Editing a minibinder against RNA 2',3'-cyclic phosphodiesterase

The target is RNA 2',3'-cyclic phosphodiesterase from Thermoanaerobacteraceae.

Target sequence: MRAFLAVKLSESVINDIKNLQDELKKYTIKGRWTNKDNLHITLKFFGEINVEEVNKIREITNNISLSFKSFGIRLNKIGCFEGKDNIRVLWVNVVDDKNLMALHDALETELSKAGYRKDDKKFKTHITIARDITLIKSIEEINSIYKLNSDYFMISNIYLMESKLENNKRVYVPIFDVPLRNQ

Starting minibinder: MKKYEIDFSGNPNANRAIDILRRQGLFKEMERELGVEVEPVKFEDGSAVIYIYADNEDKIKNLEVYEDEIEEVLDWFFDPGDEKIDIEYKRLN

Computed backbone of the complex, before any changes:
């Protein structure tokens, strides 16, 4: 199964992002929008793994979770990564992400000891909301018109997600979840 | 046999992109789930193309689902601040 570790967003934040997406569609010629059910923050990609690897990853994730209390993060504004002729990725920025960065670093370190090679790139805490999008307004104009108002929301669980195709749609299905400690 | 292309000619590390997608199991998933044959080809100039073969048009009709997954996976492994990823999805007659 193809799998990745992630943290999930609160229902209220997902709804805020969905409302943002619906508003942005008014200024969009073309684009592919992230399904609200697929909104998440990725911590690590594994690719193809088997059941024995799932169990190993679960044990490592469990051990790491004992060292972390639930913590808050929040969203602030829209950004993008440019493509050749359009916006390749449209994302929402995550701020106050110090504990999320620490969680990622702890997971990366212990997974590396278990044989899952560290990624060379710097961890970035963006939430992708659209791909290959053509807007009739600049990102600066959009950020001035629509203000994403996200209070702190709690990160309370680490998920291992399967990436699979169901009924010709990409779905992310939990394989397991591991709670962080209570505040 | 119907042909579809994923062209990495605008990506300065196209060969690395192919290796990442193979290790992540995307080519095997596409073959299994769509019933297509996937042929990644690396060229000496550093460019690369993924050729996709199907025995009918219905098998390649919904490749858009894999376009997003390919980009999601590659965005994890490339630094978007330093590395542009230009991918062209192209149907050949």
């Amino acid at each position: 199964m193809r799998a990745f570790l992630a943290v999930k967003l609160s229902e209220s934040v997902i709804n805020d992002i969905k409302n943002l997406q619906d508003e942005l569609k008014k200024y969009t010629i073309k684009g592919r929008w992230t399904n609200k059910d697929n909104l998440h923050i990725t911590l690590k990609f594994f690719g193809e793994i088997n059941v024995e690897e799932v169990n190993k990853i679960r044990e490592i994730t469990n051990n790491i979770s004992l060292s972390f209390k639930s913590f808050g993060i929040r969203l602030n504004k829209i950004g993008c990564f440019e493509g050749k002729d359009n916006i390749r990725v449209l994302w929402v920025n995550v701020v106050d992400d110090k504990n999320l960065m620490a969680l990622h670093d702890a997971l990366e370190t212990e997974l590396s000891k278990a044989g899952y090679r560290k990624d060379d790139k710097k961890f970035k805490t963006h939430i992708t909301i659209a791909r290959d999008i053509t807007l009739i307004k600049s990102i600066e104009e959009i950020n001035s018109i629509y203000k994403l108002n996200s209070d702190y929301f709690m990160i309370s669980n680490i998920y291992l997600m399967e990436s699979k195709l169901e009924n010709n749609k990409r779905v992310y299905v939990p394989i397991f979840d591991v709670p962080l400690r209570n505040q | 046999m119907k042909k579809y292309e994923i062209d990495f000619s605008g990506n300065p590390n196209a060969n690395r992109a192919i290796d990442i997608l193979r290790r992540q199991g995307l080519f095997k998933e596409m073959e299994r789930e769509l019933g297509v044959e996937v042929e990644p080809v690396k060229f000496e100039d550093g460019s690369a193309v993924i050729y996709i073969y199907a025995d009918n048009e219905d098998k390649i009709k919904n490749l858009e689902v894999y376009e997003d997954e390919i980009e999601e996976v590659l965005d994890w492994f490339f630094d978007p601040g330093d590395e542009k990823i230009d991918i062209e999805y192209k149907r050949l007659n």

Every structure and outcome here comes from a model's prediction, and none from an experiment.

The first candidate is F78→P. According to the prediction, it binds far worse than the starting design. F78 sits in a binder loop just after helix 3 and only grazes the target's K121, yet with proline there the model cannot place the binder reliably. So faint a contact hardly explains the loss. Proline restricts the backbone and has no amide hydrogen, so it may disturb the end of the helix. The starting sequence remains the working design.

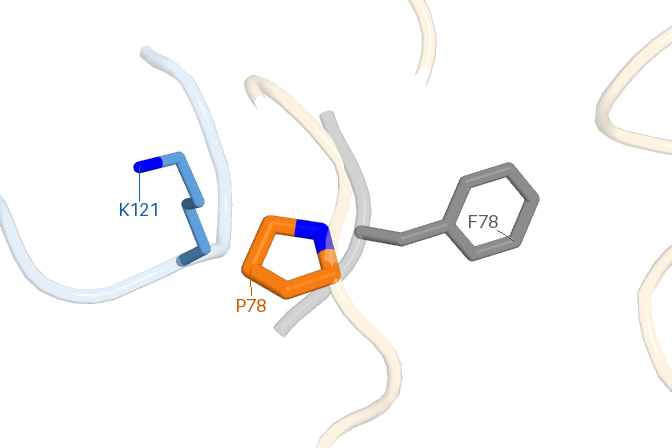
F78→P laid onto the earlier design's pose near target K121, with the old side chain in gray, the new one in orange and target residues in blue. Here and below, any dashes link polar atoms that lie close in one sampled model; the description keeps to bonds found in a majority of the models.

With Y66→M installed, the binder is predicted to be superior. The tyrosine, in helix 3, rests against the target's L165. Methionine only brushes that leucine and the target's R170, but the binder's L34 now settles against L165. Perhaps the slimmer, flexible side chain lets these greasy surfaces fit together more closely. The working design takes on M66.

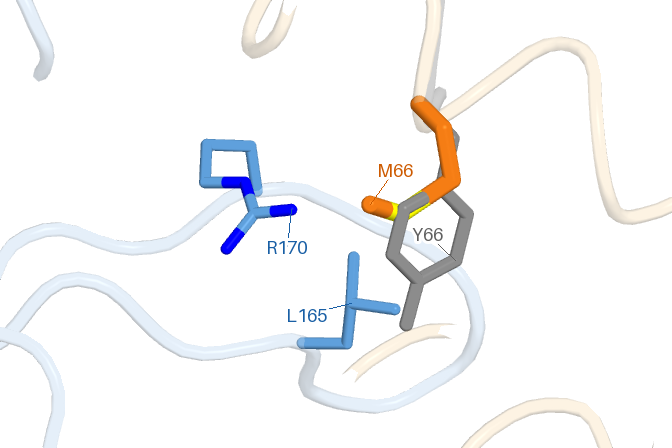
Y66→M beside target L165 and R170.

Next, E69→K would seem to leave predicted affinity far lower. From helix 3, the glutamate forms salt bridges with the target's R2 and R170 and hydrogen bonds with its S163 and Y172. The lysine variant has no dependable docked position. A positive charge between those arginines probably turns attraction into repulsion, so E69 stays.

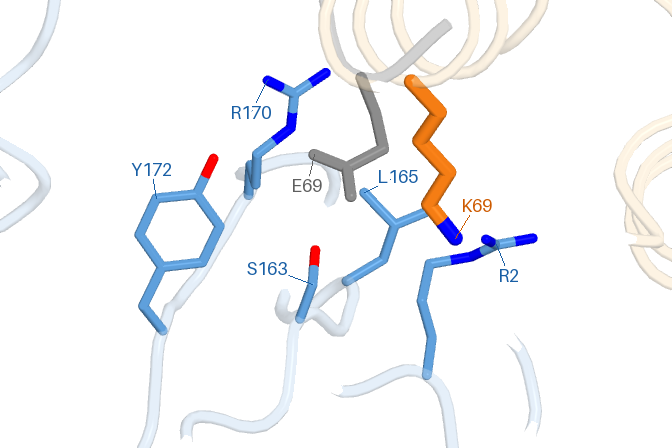
E69→K among target R2, S163, L165, R170 and Y172.

With N62→Y + F77→K, both in helix 3, the binder is expected to bind much less tightly. Y62 still touches the target's N168 but lacks the asparagine's hydrogen bond. K77 keeps the phenylalanine's contacts with target F45 and D119, adding a hydrogen bond to the backbone of the former and a salt bridge to the latter. However, it lies near the target's positive K44, and the binder's W76 loses contact with target K44 and K121. Repulsion and a disturbed neighbor may outweigh the new bonds, though the blame cannot be pinned on either edit. Both are dropped.

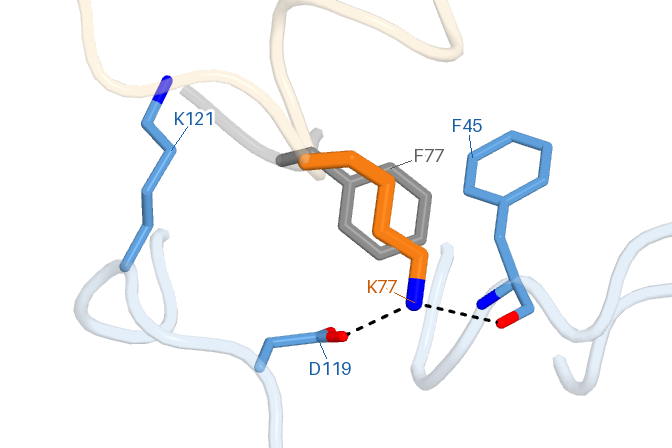
F77→K near target F45, D119 and K121.

Against this target, E67→K + W76→F makes for a better binder in the model. Both sit in helix 3. F76 fills the tryptophan's place against target T42, L43, K44, F45 and D119, while its backbone hydrogen bond moves from target K121 to K124. The binder's E83 picks up a salt bridge to K121. At position 67, a salt bridge with the target's R32 gives way to a contact between like charges, which looks unfavorable on its own. The smaller ring may seat better, but neither edit is tested alone. Both join M66 in the working design.

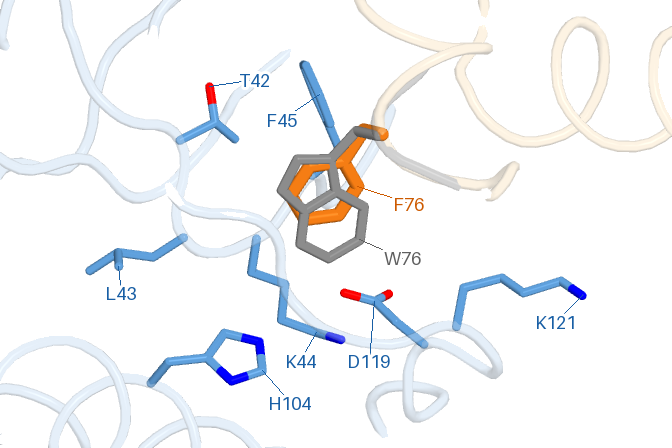
W76→F with target T42, L43, K44, F45, H104, D119 and K121.

Given I50→V + N62→K, the model expects essentially unaltered binding. Position 50, in strand 3, makes no lasting contact with the target as either residue. K62 gives up the hydrogen bond to target N168 and only skims that residue, which suggests the bond is dispensable. Neither edit is kept.

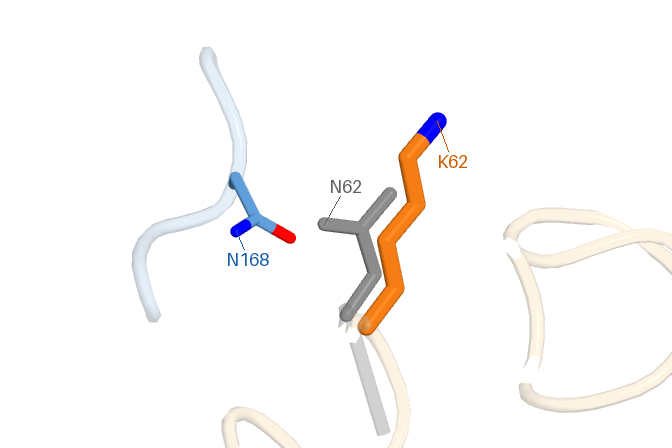
N62→K next to target N168.

According to the prediction, the E83→D variant binds much like the working design. This loop glutamate lies along the target's K121 and forms a salt bridge with it. The shorter aspartate loses the snug contact but keeps the bridge, so side-chain length seems to matter little here. E83 stays.

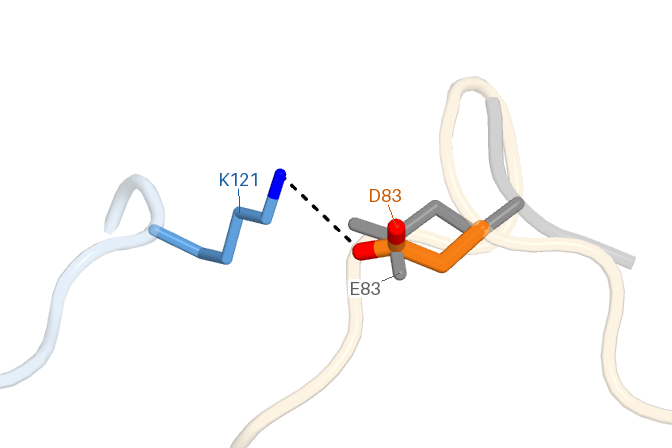
E83→D next to target K121.

With N62→K installed alone, the model finds a roughly equivalent binder. Again the hydrogen bond to target N168 fades to a glancing touch, and this time the binder's E29 and L34 also slip off target L165. The lost bond apparently costs little, so its absence is unlikely to account for the steep drop with N62→Y + F77→K. The working design keeps N62.

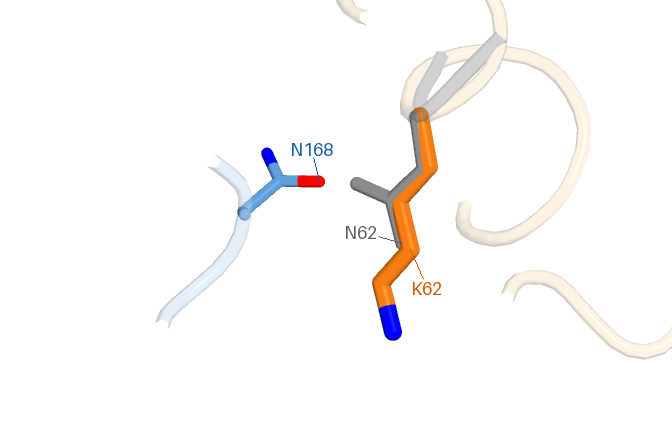
N62→K, as a single edit, beside target N168.

It would seem that R23→E + F77→H leaves predicted affinity about where it was. In helix 1, R23 sits near the target's like-charged R117, and glutamate turns that encounter into a salt bridge. H77 leans on target F45 just as phenylalanine does, plausibly because it too is a flat ring. The more attractive charge pairing brings no net gain in this combination, and neither edit is carried forward.

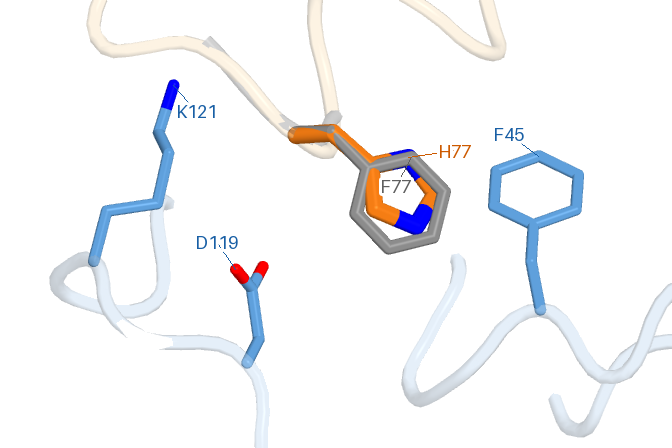
F77→H near target F45, D119 and K121.

With E72→D + G81→A, the binder is expected to bind about as tightly as before. Aspartate at 72, in helix 3, preserves the salt bridge to the target's R131, so a shorter acid still reaches. The binder's loop position 81 has no steady partner on the target as glycine or alanine. A new contact between binder E33 and target L165 makes no evident difference, and the working design stands.

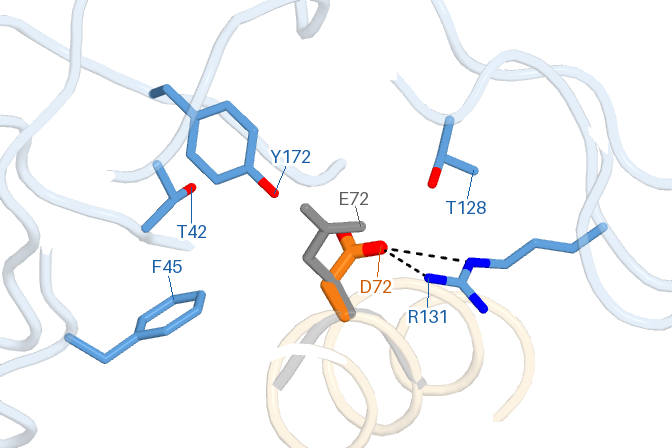
E72→D with target T42, F45, T128, R131 and Y172.

The edit D82→I makes for a practically unchanged binder in the prediction. Neither the acid nor the hydrophobic side chain at this loop position stays in touch with the target, which probably explains why so sharp a change in chemistry goes unnoticed. D82 is retained.

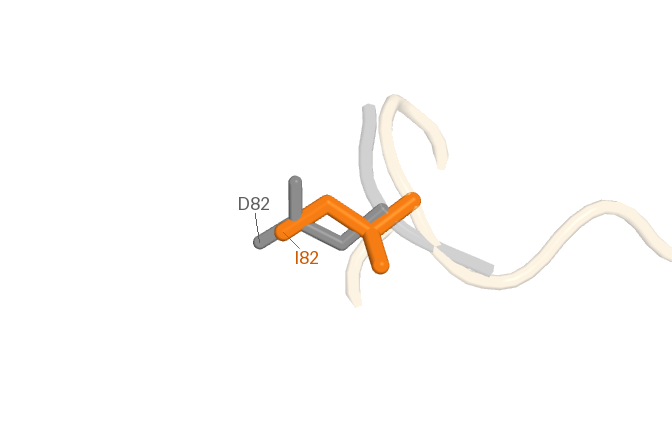
D82→I, with no target residue close enough to be drawn.

Given K67→M + D79→L, the model expects diminished binding. M67 loses the lysine's contact with target R32. In the loop, D79 only brushes target K121 and K124, whereas leucine lies against target F81 and H126. Other contacts appear too, but the binder's E71 loses its salt bridge to target R32, and its E29 and L34 leave target L165. The added hydrophobic contact may not repay this rearrangement, or the lysines may favor an acid nearby. The effects of the edits cannot be separated, and both are discarded.

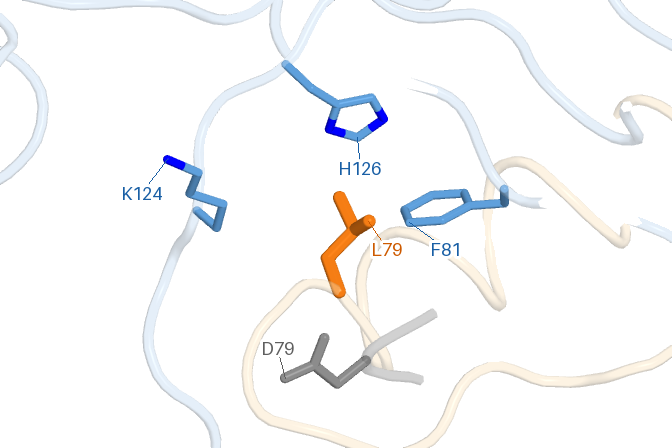
D79→L with target F81, K124 and H126.

According to the prediction, F77→H + G81→A binds no differently to speak of. Histidine again holds the contact with target F45, alanine stays clear of the target, and the binder's R23 comes to rest against target R117. This second result with H77 supports the idea that a more polar ring can stand in for phenylalanine. The working design is left as it is.

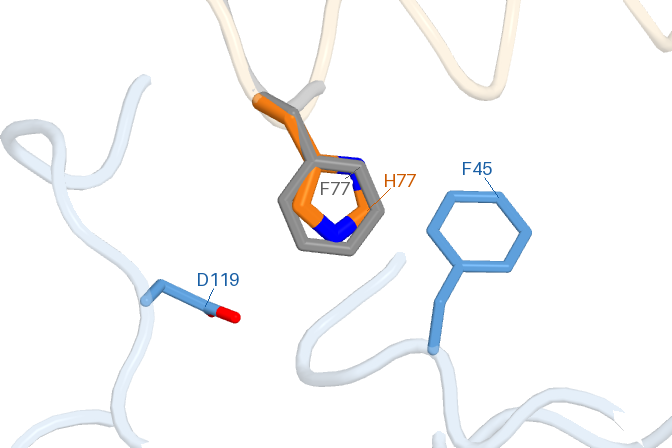
F77→H beside target F45 and D119.

With E69→Y + E72→S installed, the binder is predicted to be inferior. Y69 touches target R2, F45, S163, R170 and Y172, but makes none of the glutamate's salt bridges or hydrogen bonds. S72 offers target R131 a hydrogen bond in place of a salt bridge. Both edits strip negative charge from helix 3 where it faces arginines, a likely cause of the drop, although their shares are unknown. Both glutamates stay.

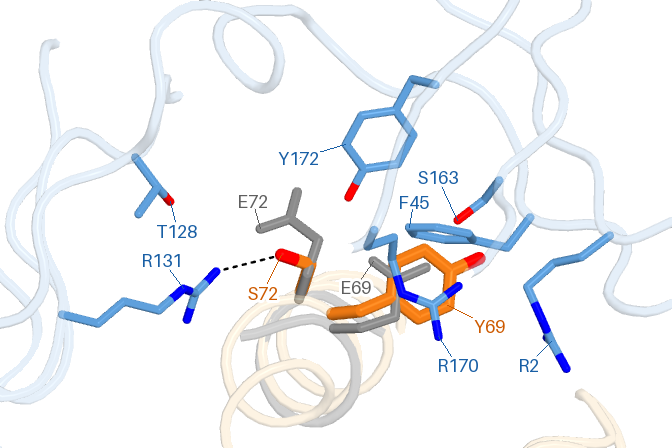
E69→Y + E72→S among target R2, F45, T128, R131, S163, R170 and Y172.

It would seem that R32→K + G81→P leaves computed affinity roughly level. The binder's own R32, in helix 2, just reaches the target's E48, and lysine loses even that. P81 has no steady target contact, although the binder's E83 lets go of its salt bridge to target K121. Proline appears tolerable here, unlike at 78, perhaps because it is farther from helix 3. Neither edit is adopted.

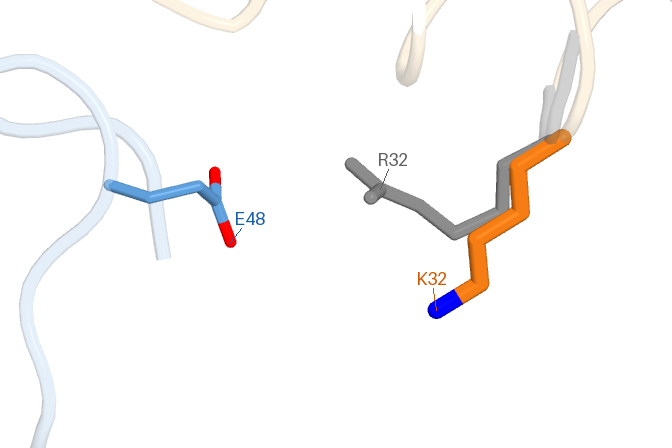
The binder's R32→K near target E48.

The best design overall is therefore the one carrying Y66→M + E67→K + W76→F, which is predicted to bind far better than the start, with a confidently modelled interface.

Final sequence: MKKYEIDFSGNPNANRAIDILRRQGLFKEMERELGVEVEPVKFEDGSAVIYIYADNEDKIKNLEVMKDEIEEVLDFFFDPGDEKIDIEYKRLN

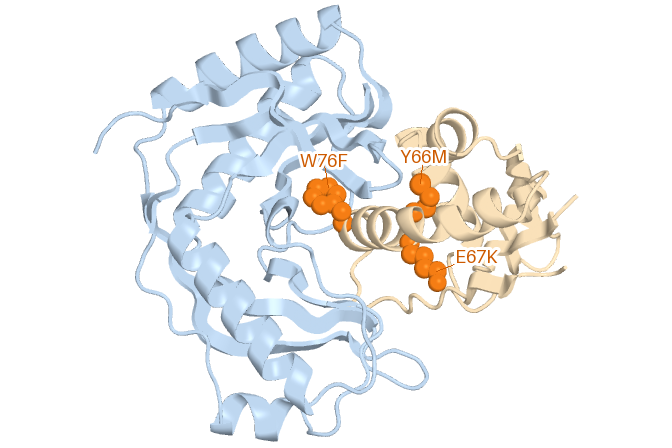
The final complex, with the target in pale blue, the binder in pale orange and the side chains that differ from the start as orange spheres.

For this target, the predictions favor an acidic helix 3 facing the arginines. The clearest case is binder E69, which pairs with target R2 and R170 and hydrogen bonds to S163 and Y172. Binder E29 adds to that cluster from helix 2, while D68, E71, E72 and D75 engage the target's R32, R88 and R131 between them. Aspartate appears to serve at 72, and at 83 in the loop. Of these acids, only E69 is changed alone to the opposite charge, so the case for the others rests mostly on contacts.

The predictions also favor well-fitting hydrophobic side chains at two patches. Binder V73, F76 and F77 gather around target F45, with histidine an acceptable ring at 77. Binder L34 and V65 cover target L165, and methionine does better than tyrosine beside them at 66. Phenylalanine at 76 and lysine at 67 are supported only as a pair.

Binder positions 50, 81 and 82 look tolerant of the edits tried, as does 62 of lysine, but none offers a predicted gain. The model argues most directly against lysine at 69 and proline at 78. It also disfavors neutralizing 69 and 72 together, and the pairs N62→Y + F77→K and K67→M + D79→L, each of which makes new contacts while loosening existing ones.